User: The target is large ribosomal subunit protein bL21 from Syntrophotalea carbinolica: MYAVIKTGGKQYKVSEGDLVKIEKIEGAVGDTIELDEVLMVGGEEVKIGTPLLPGAKVTARIVQQGKDKKVLVFHSKRRKGYRKTYGHRQPITRLQITGIEA
The starting binder is an antibody Fv: VH: QVQLVQSGAEVKKPGASVKVSCKASGYTDTLYYMHWVRQAPGQGLEWMGRIFLNSGATKYAPRLQDRVTMTRDTSTSTVYMELSSLRSEDTAVYYCARELFDPRQETVSIAYWGQGTTVTVSS VL: DVVMTQSPLSLPVTLGQPASISCKSSQSDDDDGLSYGLNWFQQRPGQSPRRLIYKASIRGSGVPDRFSGSGSGTDFTLKISRVEAEDVGVYYCMQSEKMPPTFGQGTRLEIK

Structure prediction before any mutation:
């Protein structure tokens, strides 16, 4: 069984046990959270929301709050030697998925 | 200090099943994954699957999915791995391995291993 | 599945000399890399595996500081600054970032 969730304007396909990197959300490392913007649940039976699936939720534990990889900031109009921001890291939250309820 | 104690060695015939237990002792919670990993004689490590102790949710290696079942008993902090339709190539040492969440390093990793359980499949 | 390839597979080393073990993943490149879920285990003869390194570079509790891990993306290295007799065994890398978790083939460290 898997779910597709929406958070931070992006969609993520998740299954129980997955480590998933998402756009940063509020919470402390170690917190258990609920993500209730569930677009669908798949597996043996498929349930699709219009656009959200009512009553569905994904539970997760925040395992990391920080940065993942550097984001290259390109200003092609300014590539004449004024590349000030090199490798700016994207704020991220890493979740361990602990449950899916449909 | 967490310790993982596994059940004793087993000798099985082809076609039989085996159920290996792994008991966590010491202070532990239930919000962790226990993995099962096996090692055939003279060979490397093969991941078999994992179970979340709290919910009992499982994921299995695709090659074993039809033959492996993992269960747990939260009241005794014990997990079980059952492998069915045994073949001679299932002869191995079977390890349980526990994840540890390290909030200071902000990571999850396998930190503790059981002593191993030898399963011999012979005709 | 992500294939983890270790080299060398057999590593004879003189006592007191450094040792280096490479681990490369079959994933050519992705945004995440494998550092977060990259682990090293030591298995001494007749023993269970033991955690050495997690998150590519963090030493496990009780692991001597002569062990170090490095690397990013798809290329990772375990180093032993000065090999001791107790370091004999097989060393495995493992990635746990992508399902299913996968191990390298192992590197057998021996004393010359």
Where do they meet?

Expert: Mainly along target strands containing Gly17 to Leu19, Arg61 to Gln65, and Arg94, with nearby Glu16, Val29 and Lys69. Binder residues are marked heavy or light, and numbering is sequential along each chain. Every effect described rests on a model's assessment of the interface, so structures and outcomes alike are computed rather than measured.

User: The first step is heavy F101M, in CDR-H3. What happens?

Expert: It ranks far lower than the start, which remains the baseline, meaning the best design so far. Heavy Phe101 rests against target Val29, Gly30, Arg61 and Val63. With methionine, the complex cannot be placed reliably. A flexible hydrophobic chain may be a poor substitute for a broad, rigid ring.

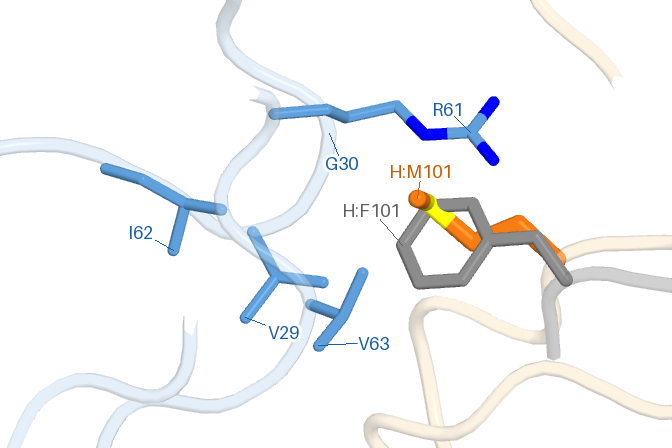
Heavy F101M near target Val29, Gly30, Arg61 and Val63, with the old side chain gray, the new one orange and target residues blue. Only one of the repeated predictions is pictured each time, with dashes for its possible hydrogen bonds; the text counts only contacts that most of the models share.

User: What about light Y36F, in CDR-L1?

Expert: This ranks higher and becomes the baseline. Both rings lie against target Gln64 and Arg94, while light Asp32 loses its packing against target Lys21. The replacement removes only a hydroxyl, which may be costly to bury without a good hydrogen-bond partner.

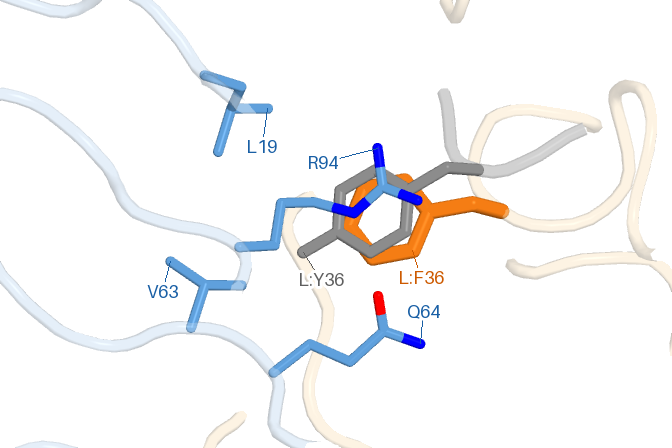
Light Y36F beside target Leu19, Val63, Gln64 and Arg94.

User: And heavy F101Q?

Expert: It ranks far lower, so phenylalanine stays. No dependable arrangement emerges to show glutamine's contacts. Its polar amide probably suits the largely nonpolar surface around target Val29 and Val63 poorly.

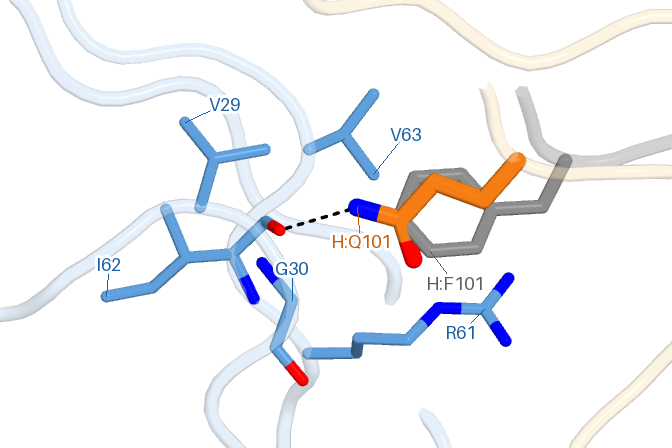
Heavy F101Q beside target Val29, Gly30, Arg61 and Val63.

User: How does light D32N + E97Y fare, in CDR-L1 and CDR-L3?

Expert: The pair ranks lower and is dropped. Light Asn32 removes a negative charge near target Asp68 and only grazes target Lys69. Light Tyr97 meets target Leu19 but gives up glutamate's salt bridge to target Arg94. Light Phe36 also gains contact with target Val63, while light Asp31 leaves target Lys70. The lost bridge is a plausible cause, but neither replacement is tested alone.

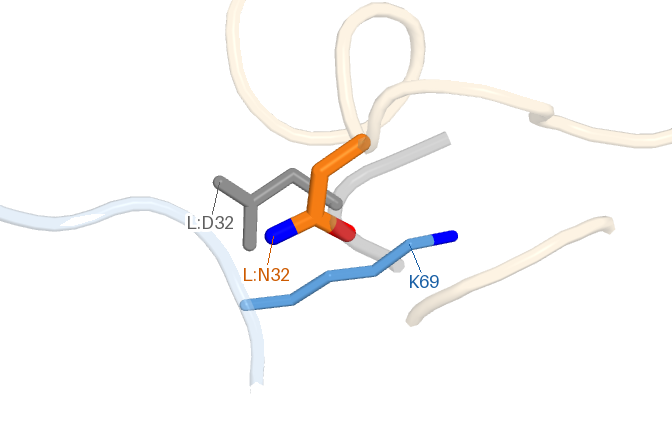
Light D32N near target Lys69, with the old binder laid onto the new pose.

User: What does light F36K do?

Expert: The design ranks far lower, and the baseline stands. The ring that lies against target Gln64 and Arg94 is gone, and the binder's placement becomes uncertain. Lysine likely combines poorer packing with repulsion from that arginine.

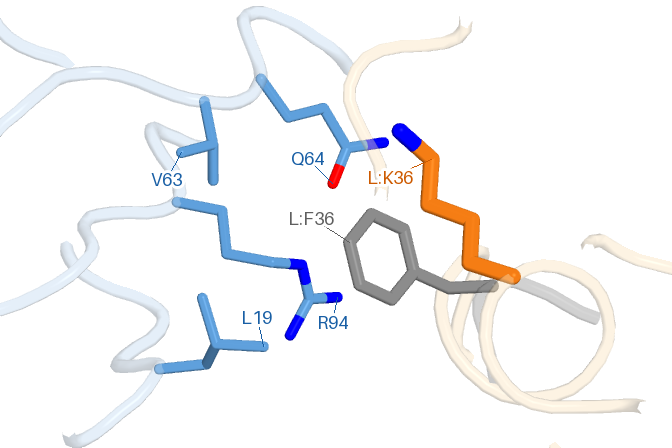
Light F36K beside target Leu19, Val63, Gln64 and Arg94.

User: What about heavy Y33F + L53F, in CDR-H1 and CDR-H2?

Expert: Together they rank higher, and both carry forward. Heavy Phe33 still touches target Gly17 but lacks tyrosine's hydrogen bonds to the backbone of target Gly17 and Asp18. Heavy position 53 has no consistent target contact before or after. Elsewhere, heavy Leu31 gains packing against target Arg61, and light Asp31 loses it against target Lys70. The loops may settle more favorably, though neither replacement can take the credit alone.

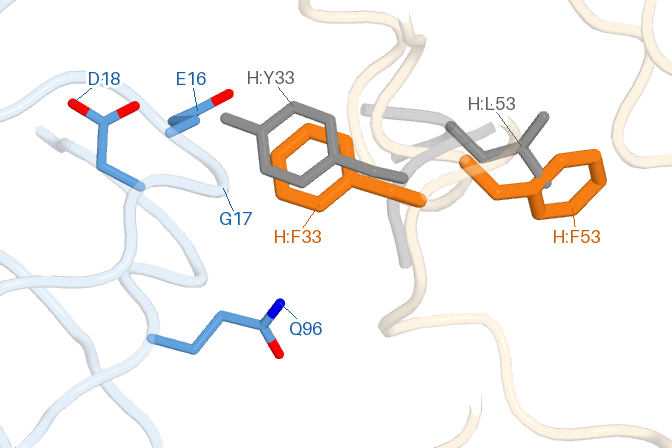
Heavy Y33F + L53F with target Glu16, Gly17, Asp18 and Gln96.

User: And light F36E?

Expert: That ranks lower and is not kept. Glutamate hydrogen-bonds to target Gln64, replacing the ring's packing against target Gln64 and Arg94. Heavy Val108 also loses target Val63, although heavy Phe52 and Asn54 gain contacts with target Glu16 and Thr98, respectively. The new interactions apparently fail to repay the lost packing.

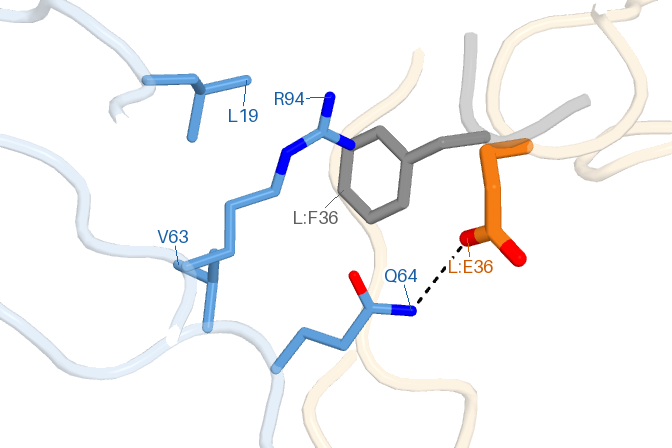
Light F36E beside target Leu19, Val63, Gln64 and Arg94.

User: The next step is light G33D, in CDR-L1. How does it compare?

Expert: It ranks higher and joins the baseline. Neither residue touches the target consistently. However, neighboring light Asp32 no longer sits close to the like-charged target Asp68, and heavy Phe52 gains contact with target Glu16. Replacing flexible glycine may reshape the loop and ease repulsion, an indirect effect.

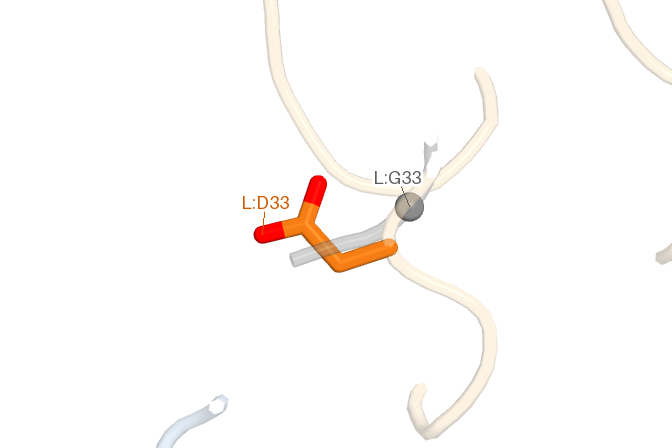
Light G33D, with no target residue close enough to draw.

User: What happens with heavy V108W, in CDR-H3?

Expert: It ranks far lower, so valine stays. Heavy Val108 sits against target Val63, whereas tryptophan yields no trustworthy model of the complex. Its large double ring probably exceeds the available space.

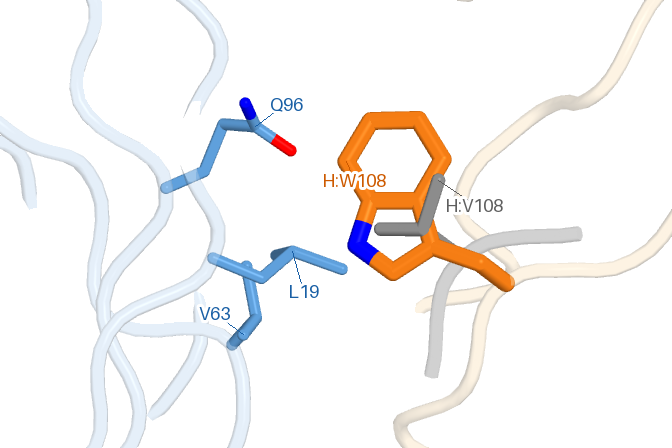
Heavy V108W near target Leu19, Val63 and Gln96.

User: And heavy L100E, in the same loop?

Expert: The ranking is essentially unchanged, and the baseline keeps leucine. Neither side chain makes lasting contact with the target, which may explain why adding a charge matters so little.

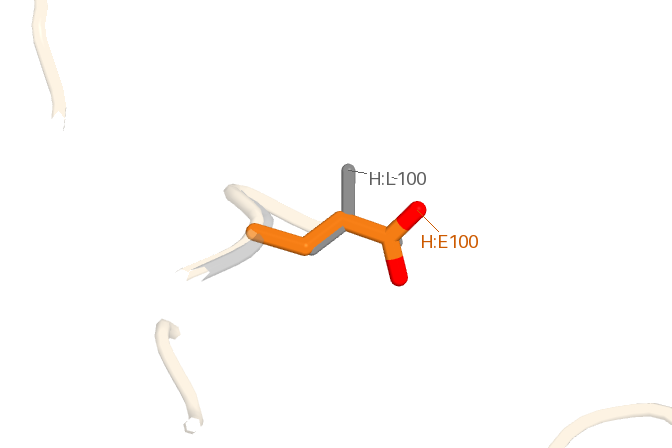
Heavy L100E, with no target residue near enough to show.

User: How about heavy L31D, in CDR-H1?

Expert: This ranks far lower and is set aside. Heavy Leu31 lies against target Arg61 and Thr98, and its backbone hydrogen-bonds to that arginine. Aspartate merely brushes the arginine, which also loses its salt bridge with heavy Asp29. Heavy Phe52 leaves target Glu16 and Gly17, while heavy Phe33 and Arg50 gain contacts. The short, charged side chain seems to unsettle this region despite having an opposite charge nearby.

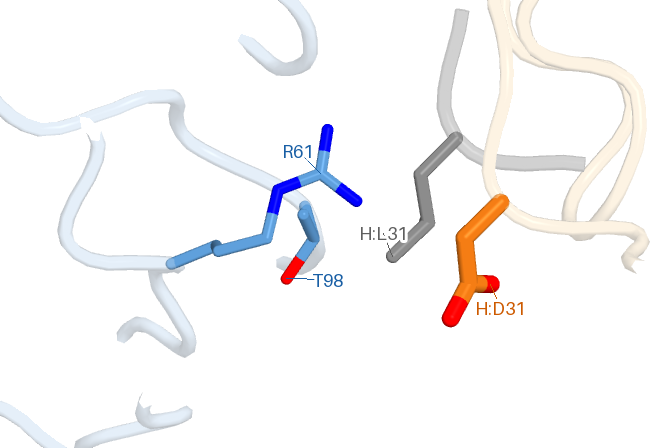
Heavy L31D beside target Arg61 and Thr98.

User: What does heavy F33N do?

Expert: It ranks higher, giving a new baseline. Asparagine exchanges the ring's packing against target Gly17 for a hydrogen bond to that residue's backbone. Heavy Arg50 now touches target Gly17 and hydrogen-bonds to the backbone of target Glu16, which heavy Ala57 also contacts. A smaller polar side chain may satisfy the target backbone while letting its neighbors approach.

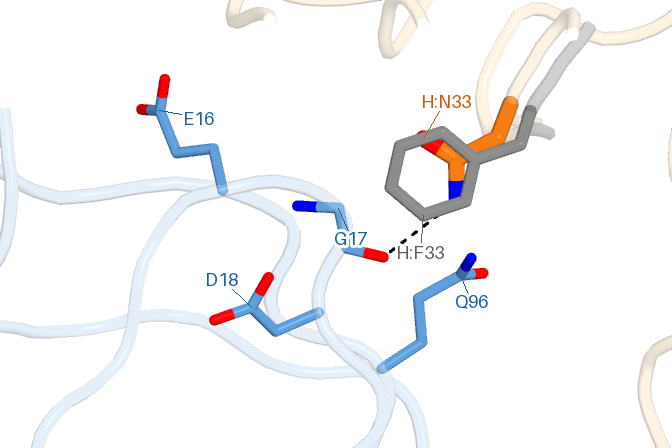
Heavy F33N with target Glu16, Gly17, Asp18 and Gln96.

User: And heavy L31Q?

Expert: It ranks about level, so leucine is retained. Glutamine preserves the backbone hydrogen bond to target Arg61 and the contact with target Thr98, though not the packing against the arginine. Set beside aspartate, this suggests that those preserved contacts matter more than a strictly hydrophobic side chain.

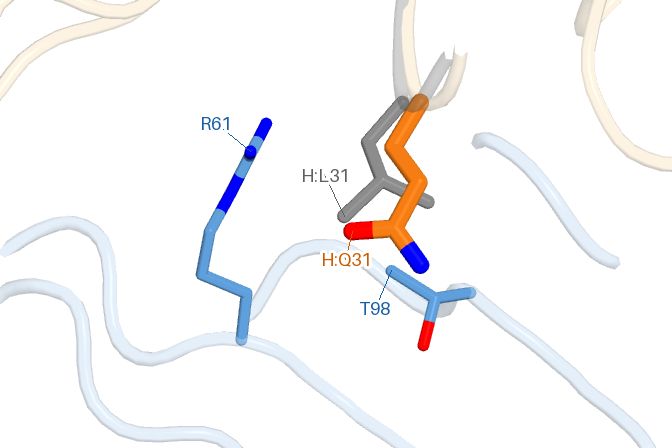
Heavy L31Q beside target Arg61 and Thr98.

User: What about heavy F101D?

Expert: The replacement ranks lower and is dropped. Aspartate forms a salt bridge with target Arg61 but gives up the ring's contacts with target Val29, Gly30 and Val63. Heavy Leu31 also loses its hydrogen bond and packing with that arginine. A charge pair appears insufficient to replace broad coverage of this patch.

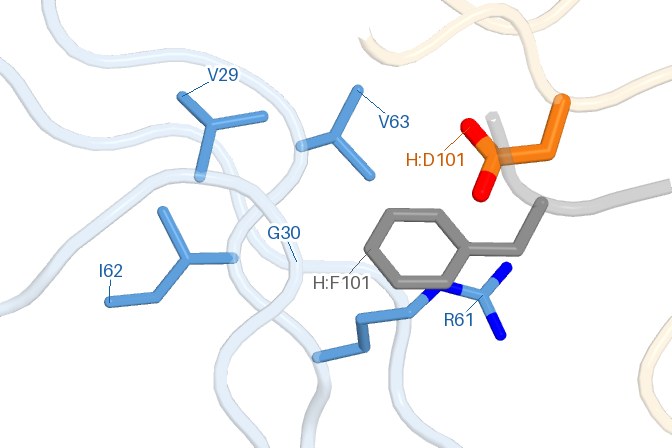
Heavy F101D beside target Val29, Gly30, Arg61 and Val63.

User: And heavy V108I?

Expert: There is no clear change in rank, and valine stays. Isoleucine keeps contact with target Val63 and reaches target Gln96, to which heavy Leu31 gains a backbone hydrogen bond. There seems to be room for an extra carbon, but the added contacts bring no evident benefit.

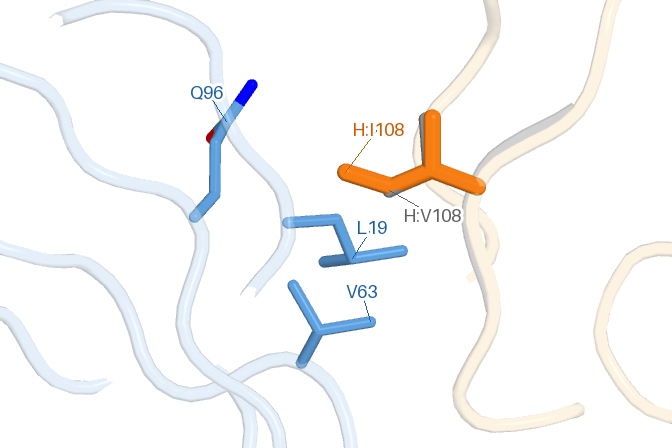
Heavy V108I near target Leu19, Val63 and Gln96.

User: Which design is best overall?

Expert: The one carrying heavy Y33N + L53F and light Y36F + G33D. It ranks far higher than the start, and its interface is predicted with confidence.
Its sequence is: VH: QVQLVQSGAEVKKPGASVKVSCKASGYTDTLYNMHWVRQAPGQGLEWMGRIFFNSGATKYAPRLQDRVTMTRDTSTSTVYMELSSLRSEDTAVYYCARELFDPRQETVSIAYWGQGTTVTVSS VL: DVVMTQSPLSLPVTLGQPASISCKSSQSDDDDDLSFGLNWFQQRPGQSPRRLIYKASIRGSGVPDRFSGSGSGTDFTLKISRVEAEDVGVYYCMQSEKMPPTFGQGTRLEIK

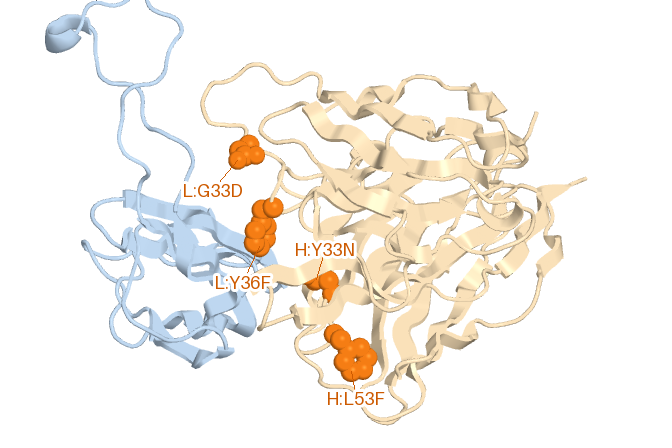
The whole final complex, with the target pale blue, the binder pale orange and side chains that differ from the start as orange spheres.

User: What does this target want from a binder?

Expert: The predictions favor phenylalanine at heavy 101, covering target Val29, Gly30, Arg61 and Val63, and at light 36, against target Leu19, Gln64 and Arg94. Heavy 108 suits valine or isoleucine beside target Val63. Heavy 31 accepts leucine or glutamine, each keeping the backbone bond to target Arg61, and heavy 33 does best with asparagine reaching the backbone of target Gly17.

Around these, the favored model has salt bridges from heavy Arg50 and Lys59 to target Asp18, and from light Glu97 to target Arg94. Light Asp33 seems to help indirectly, while heavy Phe53's own contribution is unresolved.

The predictions argue against methionine, glutamine or aspartate at heavy 101, either charge at light 36, tryptophan's bulk at heavy 108, and aspartate at heavy 31.